# Varying a nanobody against YbaB

The target is the conserved DNA-binding protein YbaB from Microbacterium: MTESTDVRDALRKLDEQVAMSQQRAQQMQTLASDIEAIRVEVTSPGGEMTVHVDANGRLVDIDVTTRALALDPPRVRSLLLDALADGYEEASRRSVALAAAAFGPDAPTVAGLQENAERYRPRITKEDEE

The starting binder is a nanobody (VHH): QVQLVETGGGLVQPGGSLRLSCTASGYAIEEYPSNWVRQAPGKGLEWLSGIAAGEGLTYYVDSVKGRFTISRDNAKNTLYLQMNSLQPDDTAVYFCARVRVRGGRAWYDYWGQGTQVTVSS

Predicted complex (target, then binder):
């Protein structure tokens, strides 16, 4: 009886751990889907252009106005790079915020997103990020 | 001055329900993620549920999913936790906390004082 009771308790504990692991995986999949839905719009200061970036900070679309077409190429380049840098930072911020909402800020998932964002930050000058 | 104030705790029988409220002042509640966290006697802090800034996507720990519902009323600047099917294991002090994200780091920067929930026959 004692040995049977111990085995039954161990099996019950294992079943609980498996169920928790499966539900954690489902919440992770939900979080991943929510992060993938992130779309950030960044408009240049004068309204010359708006960049649209995804959760990874990748450029997915751009709106260009006639004001942008009147600028020198170096100015267009500067505005675009600034907007992309800002888009990356905001996409990263939203991803971390979603993960912190989903698991709390101390969770390993949050720490992983924070480190990934720092590791893959685009190499854009700090002046452009102002 | 940011402040969070929880209300709605109390004594309830097993199977009962309670609604906790967390009223924010000094900021708009929807601007930051919010979490509900509890601490049972002699235990550490347990994250229960979260609501994201803006659109308000919601998340739950497995043990309360289906029984607890987090919600937010932006007009009243208030976060809620509807708790149904309460059991003795749910006895704890319940806190709301604001999540801050800055420089790629996240943490709780403000907490409520906590409200006691006791489930017993």
């Amino acid at each position: 009886m004692t040995e049977s009771t111990d085995v039954r308790d161990a099996l019950r504990k294992l079943d609980e751990q498996v169920a928790m692991s499966q539900q954690r995986a489902q919440q992770m999949q939900t979080l991943a889907s929510d992060i993938e839905a992130i779309r950030v719009e960044v408009t240049s200061p004068g309204g010359e252009m708006t960049v649209h970036v995804d959760a990874n900070g990748r450029l997915v679309d751009i709106d260009v106005t006639t004001r942008a077409l009147a600028l020198d190429p170096p100015r267009v380049r500067s505005l675009l790079l600034d907007a992309l840098a800002d888009g990356y930072e905001e996409a990263s911020r939203r991803s971390v915020a979603l993960a912190a909402a989903a698991f709390g800020p101390d969770a390993p998932t949050v720490a992983g997103l924070q480190e990934n964002a720092e590791r893959y930050r685009p190499r854009i000058t700090k002046e452009d990020e102002e | 001055q940011v402040q969070l104030v929880e209300t709605g705790g109390g004594l309830v029988q097993p199977g009962g329900s309670l609604r906790l409220s967390c009223t924010a002042s000094g900021y708009a509640i929807e601007e930051y993620p919010s979490n509900w966290v509890r601490q049972a006697p002699g235990k550490g802090l347990e994250w229960l549920s979260g609501i994201a800034a803006g659109e308000g996507l919601t998340y739950y720990v497995d043990s309360v999913k289906g029984r607890f519902t987090i919600s937010r009323d932006n007009a009243k600047n208030t976060l809620y936790l509807q708790m149904n099917s309460l059991q003795p294991d749910d006895t704890a002090v319940y806190f709301c906390a604001r999540v801050r994200v800055r420089g790629g780091r996240a943490w709780y920067d403000y907490w409520g004082q906590g409200t006691q929930v006791t489930v017993s026959s």

The site is mostly helical. At its centre, the target's Val96, Ala97, Ala101 and Ala102 offer a nonpolar surface that leads into a loop at Gly104 and Pro105. More polar target residues, including Gln23, Gln27, Asp34 and Gln114, complete it. The nanobody meets this site with its three binding loops (CDR1, CDR2 and CDR3) and part of its framework. Numbering is sequential along each chain and follows no antibody scheme.

Structures and effects here are computed, not measured, with each effect drawn from comparing how a model rates the predicted interfaces. Each variant carries one binder mutation and is judged against the baseline, the best design so far.

## 1. Gly50 to Leu

Mutating Gly50 to Leu in CDR2 lowers predicted affinity. The glycine only grazes the target's Ala101, and with leucine the model cannot place the binder reliably. Glycine has no side chain, so there may be too little room here for a bulky one.

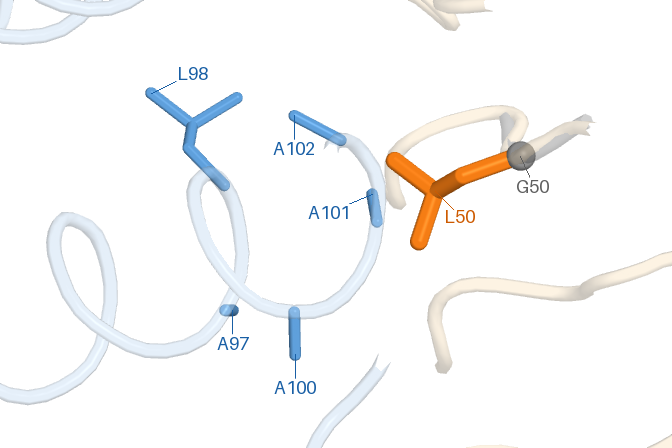
Gly50 to Leu, laid onto the earlier pose near target Ala97 and Ala101, with the old residue gray, the new one orange and target residues blue. These views use one predicted model apiece and draw its polar contacts as dashes; the text counts only contacts that most of the models share.

## 2. Tyr59 to Phe

With Tyr59 to Phe in CDR2, predicted affinity falls. Tyrosine rests against the target's Gln27, Ala101 and Ala102 and hydrogen-bonds to Asp34. Phenylalanine keeps the ring but lacks the hydroxyl. That loss may matter in this baseline, although the variant's pose is too uncertain to confirm it.

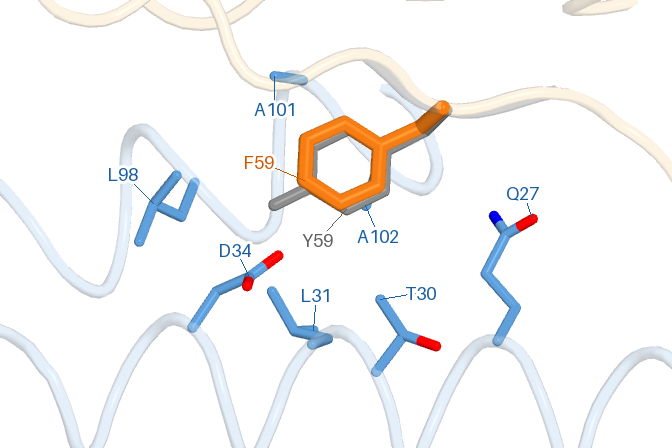
Tyr59 to Phe, laid onto the earlier pose beside target Gln27, Asp34, Ala101 and Ala102.

## 3. Tyr59 to Ile

The Tyr59 to Ile variant is less likely to bind, by the model, and has no dependable pose. Isoleucine is hydrophobic, but it is shorter than tyrosine and branches close to the backbone. It probably cannot cover the target's Ala101 and Ala102 as a flat ring does.

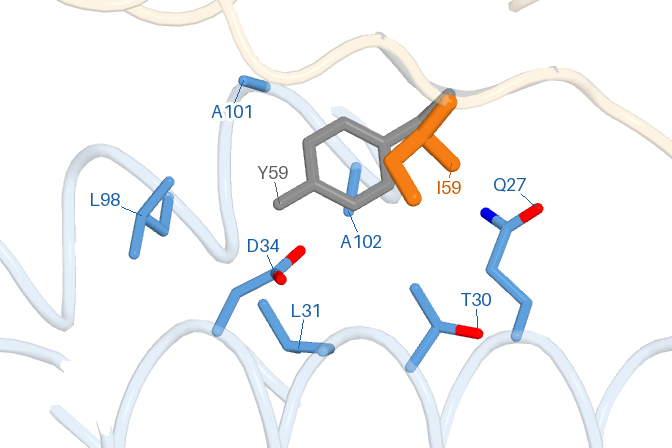
Tyr59 to Ile, superimposed on the earlier pose with target Gln27, Asp34, Ala101 and Ala102.

## 4. Asn35 to Phe

Predicted affinity drops when Asn35 in CDR1 becomes Phe. Asparagine sits just within reach of the target's Ala100, Ala101, Gly104 and Pro105. A large ring might crowd this junction of helix and loop, but the model gives no reliable arrangement to inspect.

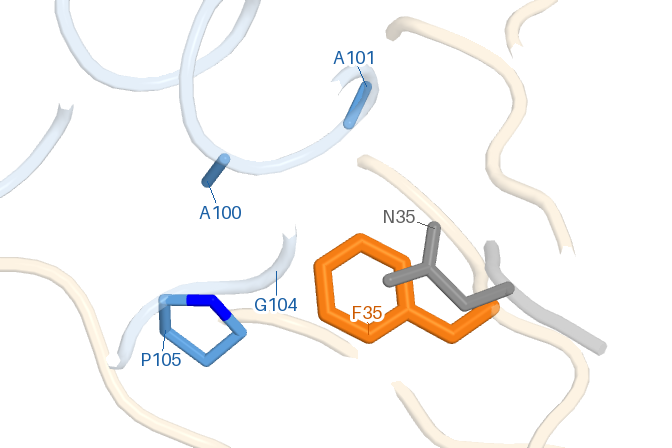
Asn35 to Phe near target Ala100, Ala101, Gly104 and Pro105.

## 5. Arg105 to Thr

In CDR3, Arg105 to Thr reduces predicted affinity. Arginine only brushes the target's Gln114, and the threonine variant's placement is uncertain. The mutation removes length and positive charge, but so faint a contact does not explain the result.

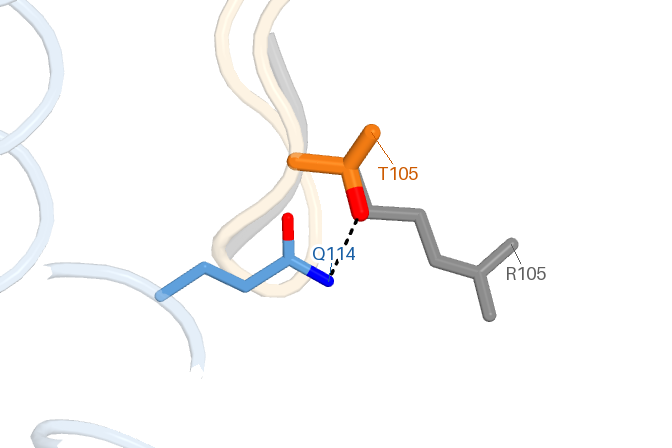
Arg105 to Thr beside target Gln114.

## 6. Tyr59 to Val

Changing Tyr59 to Val makes binding less likely, by the model, and leaves the pose unresolved. Valine is smaller even than isoleucine. It presumably gives up much of the ring's packing against the target, suggesting that hydrophobic character alone is insufficient here.

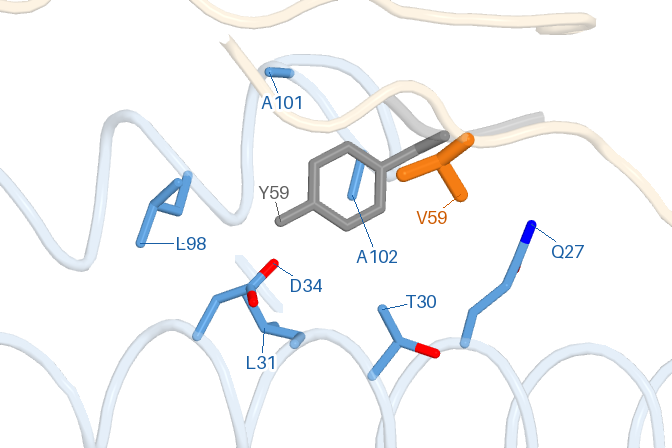
Tyr59 to Val among target Gln27, Asp34, Ala101 and Ala102.

## 7. Leu57 to Ile

Leu57 to Ile, in CDR2, brings predicted affinity down. Leucine lies against the target's Asp34, while isoleucine yields no trustworthy pose. The swap still offers a charged carboxylate only hydrocarbon, and moving the branch toward the backbone may worsen the fit.

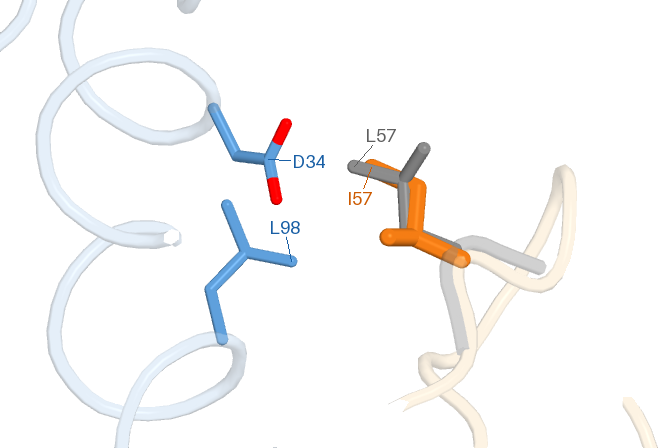
Leu57 to Ile near target Asp34 and Leu98.

## 8. Arg105 to Ala

For Arg105 to Ala, predicted affinity falls. Arginine's marginal contact with the target's Gln114 again explains little, and the new pose is uncertain. Since threonine and alanine both do worse, arginine's length or charge may help indirectly, perhaps by shaping CDR3.

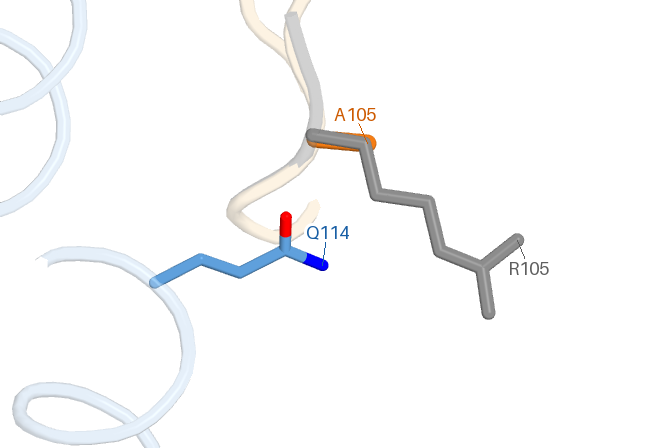
Arg105 to Ala beside target Gln114.

## 9. Tyr59 to Asn

The Tyr59 to Asn mutation lowers predicted affinity, and the model settles on no clear pose. Asparagine can form hydrogen bonds, but it lacks the reach and broad face that tyrosine presents to the target. Together with isoleucine and valine, it suggests that shorter side chains substitute poorly, whether polar or not.

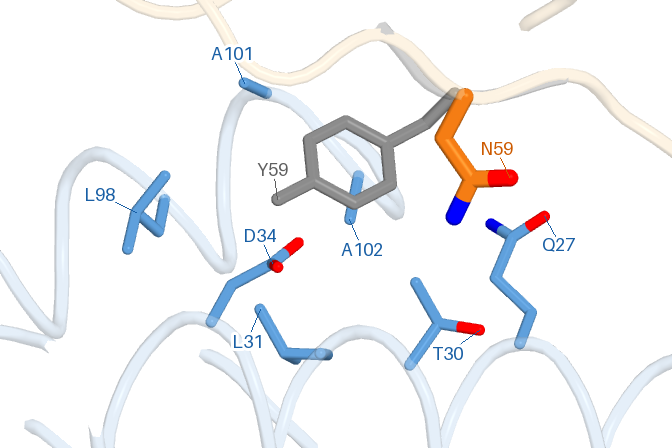
Tyr59 to Asn, laid onto the earlier pose near target Gln27, Asp34, Ala101 and Ala102.

## 10. Trp107 to Thr

With Trp107 to Thr in CDR3, predicted affinity rises sharply, and this variant becomes the baseline. Both side chains only skim the target's Pro105, so the contact changes lie elsewhere. The backbone hydrogen bond to the target's Gln114 passes from binder Gly104 to binder Ala106, and binder Tyr59 gains packing against target Leu98.

A plausible reading is that removing the bulky indole lets the loop settle differently. A residue can thus influence an interface while making little contact itself.

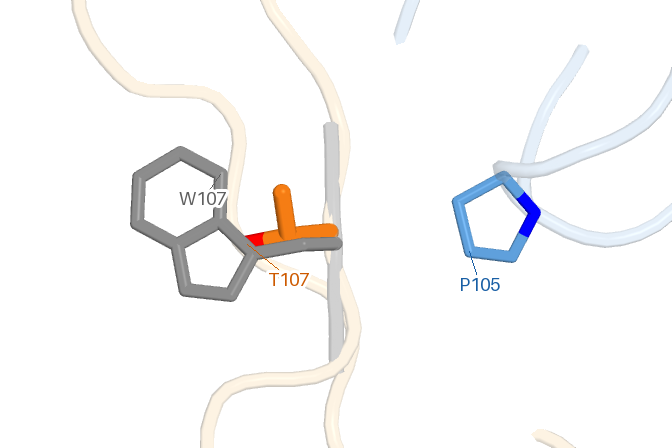
Trp107 to Thr beside target Pro105.

## 11. Pro33 to Ala

On the baseline that now carries Thr107, Pro33 to Ala in CDR1 leaves predicted affinity about level. Proline contacts the target's Ala97 and Ala101, whereas alanine keeps only Ala101. Neither the rigid ring nor the extra contact appears essential, and the baseline retains proline.

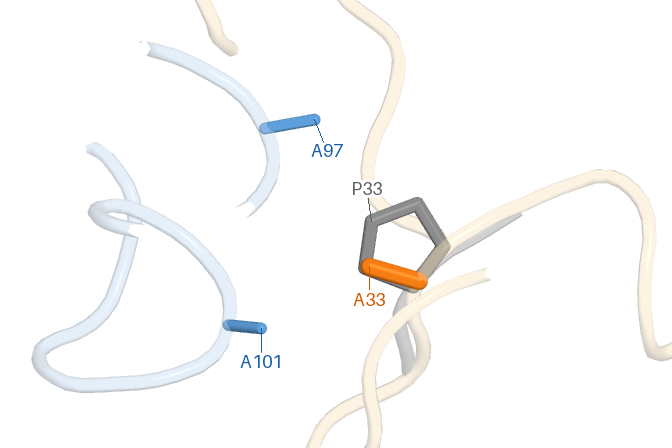
Pro33 to Ala near target Ala97 and Ala101.

## 12. Val101 to Ile

Val101 to Ile in CDR3 makes the nanobody less likely to bind, by the model. Both residues pack against the target's Arg93, Val96 and Ala97, so the contacts do not account for the difference. The added carbon finds no new partner and may disturb an already snug fit.

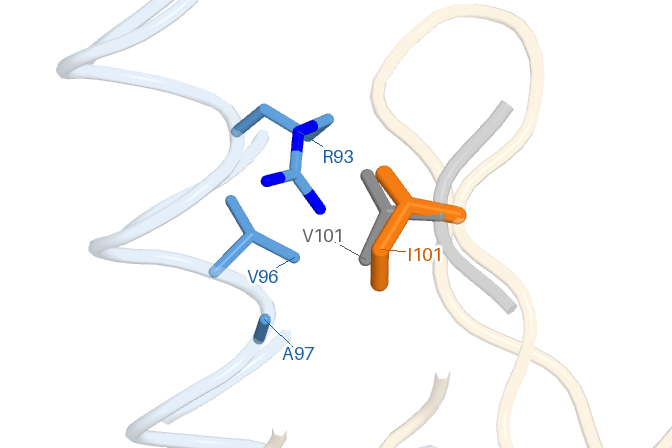
Val101 to Ile against target Arg93, Val96 and Ala97.

## 13. Tyr59 to Phe, with Thr107 present

When Tyr59 to Phe is made on the current baseline, predicted affinity is essentially unchanged. Phenylalanine stays on the target's Ala101 and Ala102, but loses the packing with Gln27 and Leu98 and the hydrogen bond to Asp34. The baseline keeps tyrosine.

The same mutation is unfavorable in variant 2, so the hydroxyl's value seems to depend on the rest of the binder. With Thr107 present, the ring alone appears sufficient.

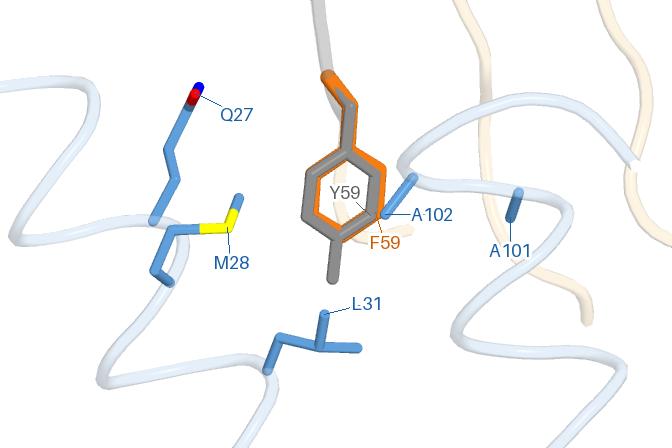
Tyr59 to Phe, with the old binder laid onto the new pose near target Gln27, Ala101 and Ala102.

## 14. Ala106 to Trp

Mutating Ala106 to Trp in CDR3 sends predicted affinity steeply down. Alanine nestles against the target's Pro105 while its backbone hydrogen-bonds to target Gln114. The tryptophan variant cannot be placed with confidence. A backbone bond requires the loop to approach closely, which so large a side chain probably prevents.

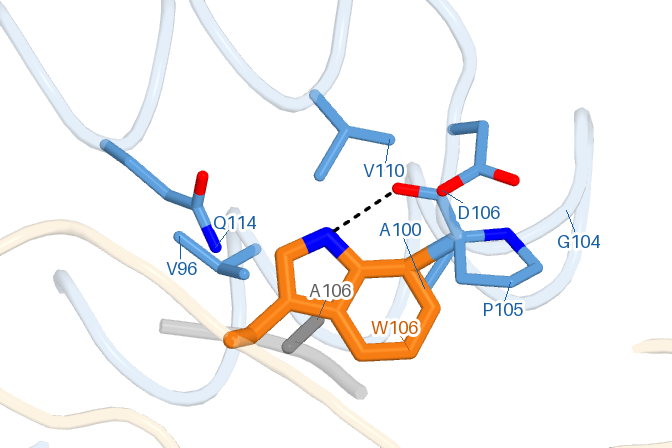
Ala106 to Trp among target Ala100, Pro105, Val110 and Gln114.

## 15. Leu57 to Asn

Leu57 to Asn in CDR2 gives a large rise in predicted affinity and joins Thr107 in the baseline. Where leucine merely rests against the target's Asp34, asparagine hydrogen-bonds to it and packs against target Thr30. An amide can donate a hydrogen bond to a carboxylate, as neither leucine nor isoleucine can, which likely contributes to the gain.

Other contacts shift too. Binder Lys65 replaces binder Asp62 against the target's Gln23, and binder Tyr59 loses its packing with target Leu98 and Ala101.

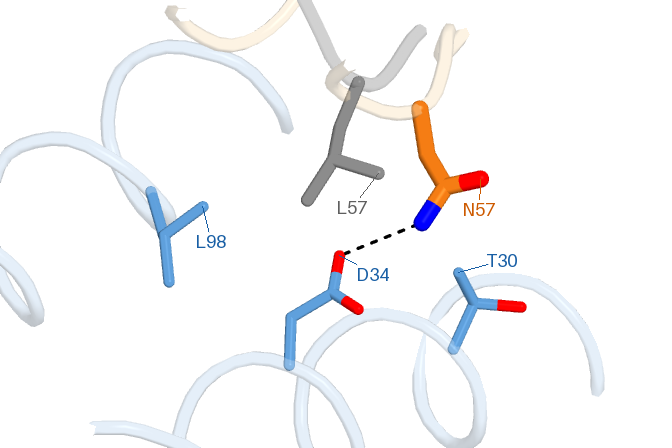
Leu57 to Asn near target Thr30, Asp34 and Leu98.

## 16. Pro33 to Tyr

The Pro33 to Tyr variant is far less likely to bind, by the model. Tyrosine keeps the contacts with the target's Ala97 and Ala101 and adds Leu98. Binder Asn35 gains a hydrogen bond to the backbone of target Ala100, and binder Asn57 gains packing against target Asp34. Meanwhile, the backbone bond to target Gln114 returns from binder Ala106 to binder Gly104.

Added contacts therefore need not mean a better design. Since alanine is tolerated here, the large ring may push the binder into a less favorable seating.

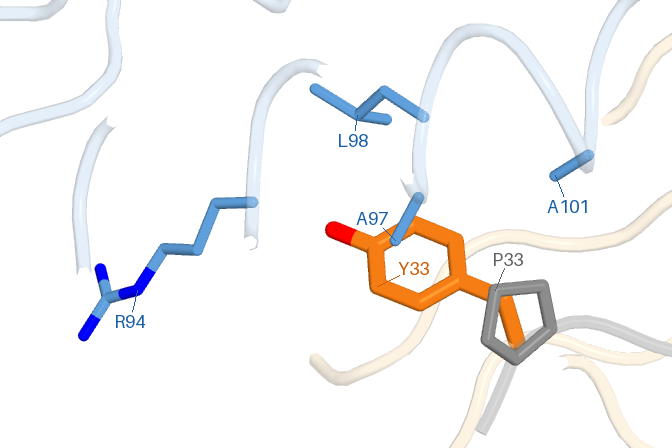
Pro33 to Tyr against target Ala97, Leu98 and Ala101.

## The best design and what the target favors

The best design overall is variant 15, carrying Trp107 to Thr and Leu57 to Asn: QVQLVETGGGLVQPGGSLRLSCTASGYAIEEYPSNWVRQAPGKGLEWLSGIAAGEGNTYYVDSVKGRFTISRDNAKNTLYLQMNSLQPDDTAVYFCARVRVRGGRATYDYWGQGTQVTVSS

Its predicted affinity is far above that of the starting binder, and the model has moderate confidence in its interface.

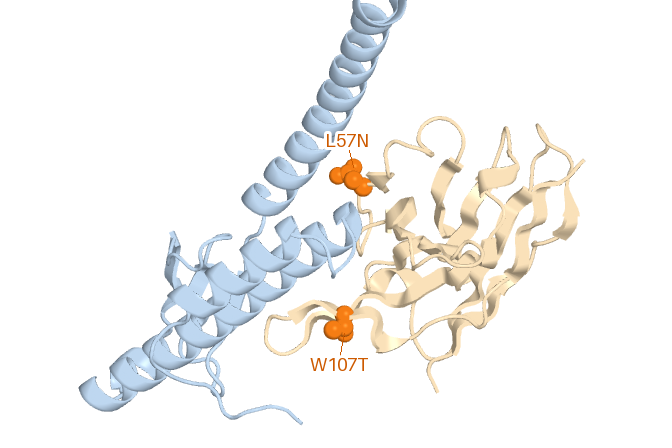
The final complex, with the target pale blue, the binder pale orange and the mutated side chains Asn57 and Thr107 as orange spheres.

The predictions favor a binder that covers the target's alanine-rich helix and adjoining loop with closely fitting side chains. Binder Pro33 lies on target Ala97 and Ala101, binder Val101 on target Arg93, Val96 and Ala97, and framework Trp47 on target Ala102, Phe103 and Gly104. Binder position 59 does best with an aromatic ring, and tyrosine is the safer choice across the baselines tested. In CDR3, Ala106 and Tyr108 meet the target's Pro105, and the better designs bond to target Gln114 through the backbone of Ala106. Nearby, the model prefers threonine to tryptophan at binder position 107 and favors keeping Arg105.

On the polar side, the predictions favor a hydrogen-bonding partner for the target's Asp34, supplied by binder Asn57. The framework extends this edge, with the Tyr60 backbone bonding to target Gln27, Asp62 against target Met20 and Lys65 against target Gln23.

The mutations to avoid, by the model, are bulky replacements at binder positions 33, 35, 50 and 106, isoleucine at 57 or 101, and shorter, nonaromatic side chains at 59.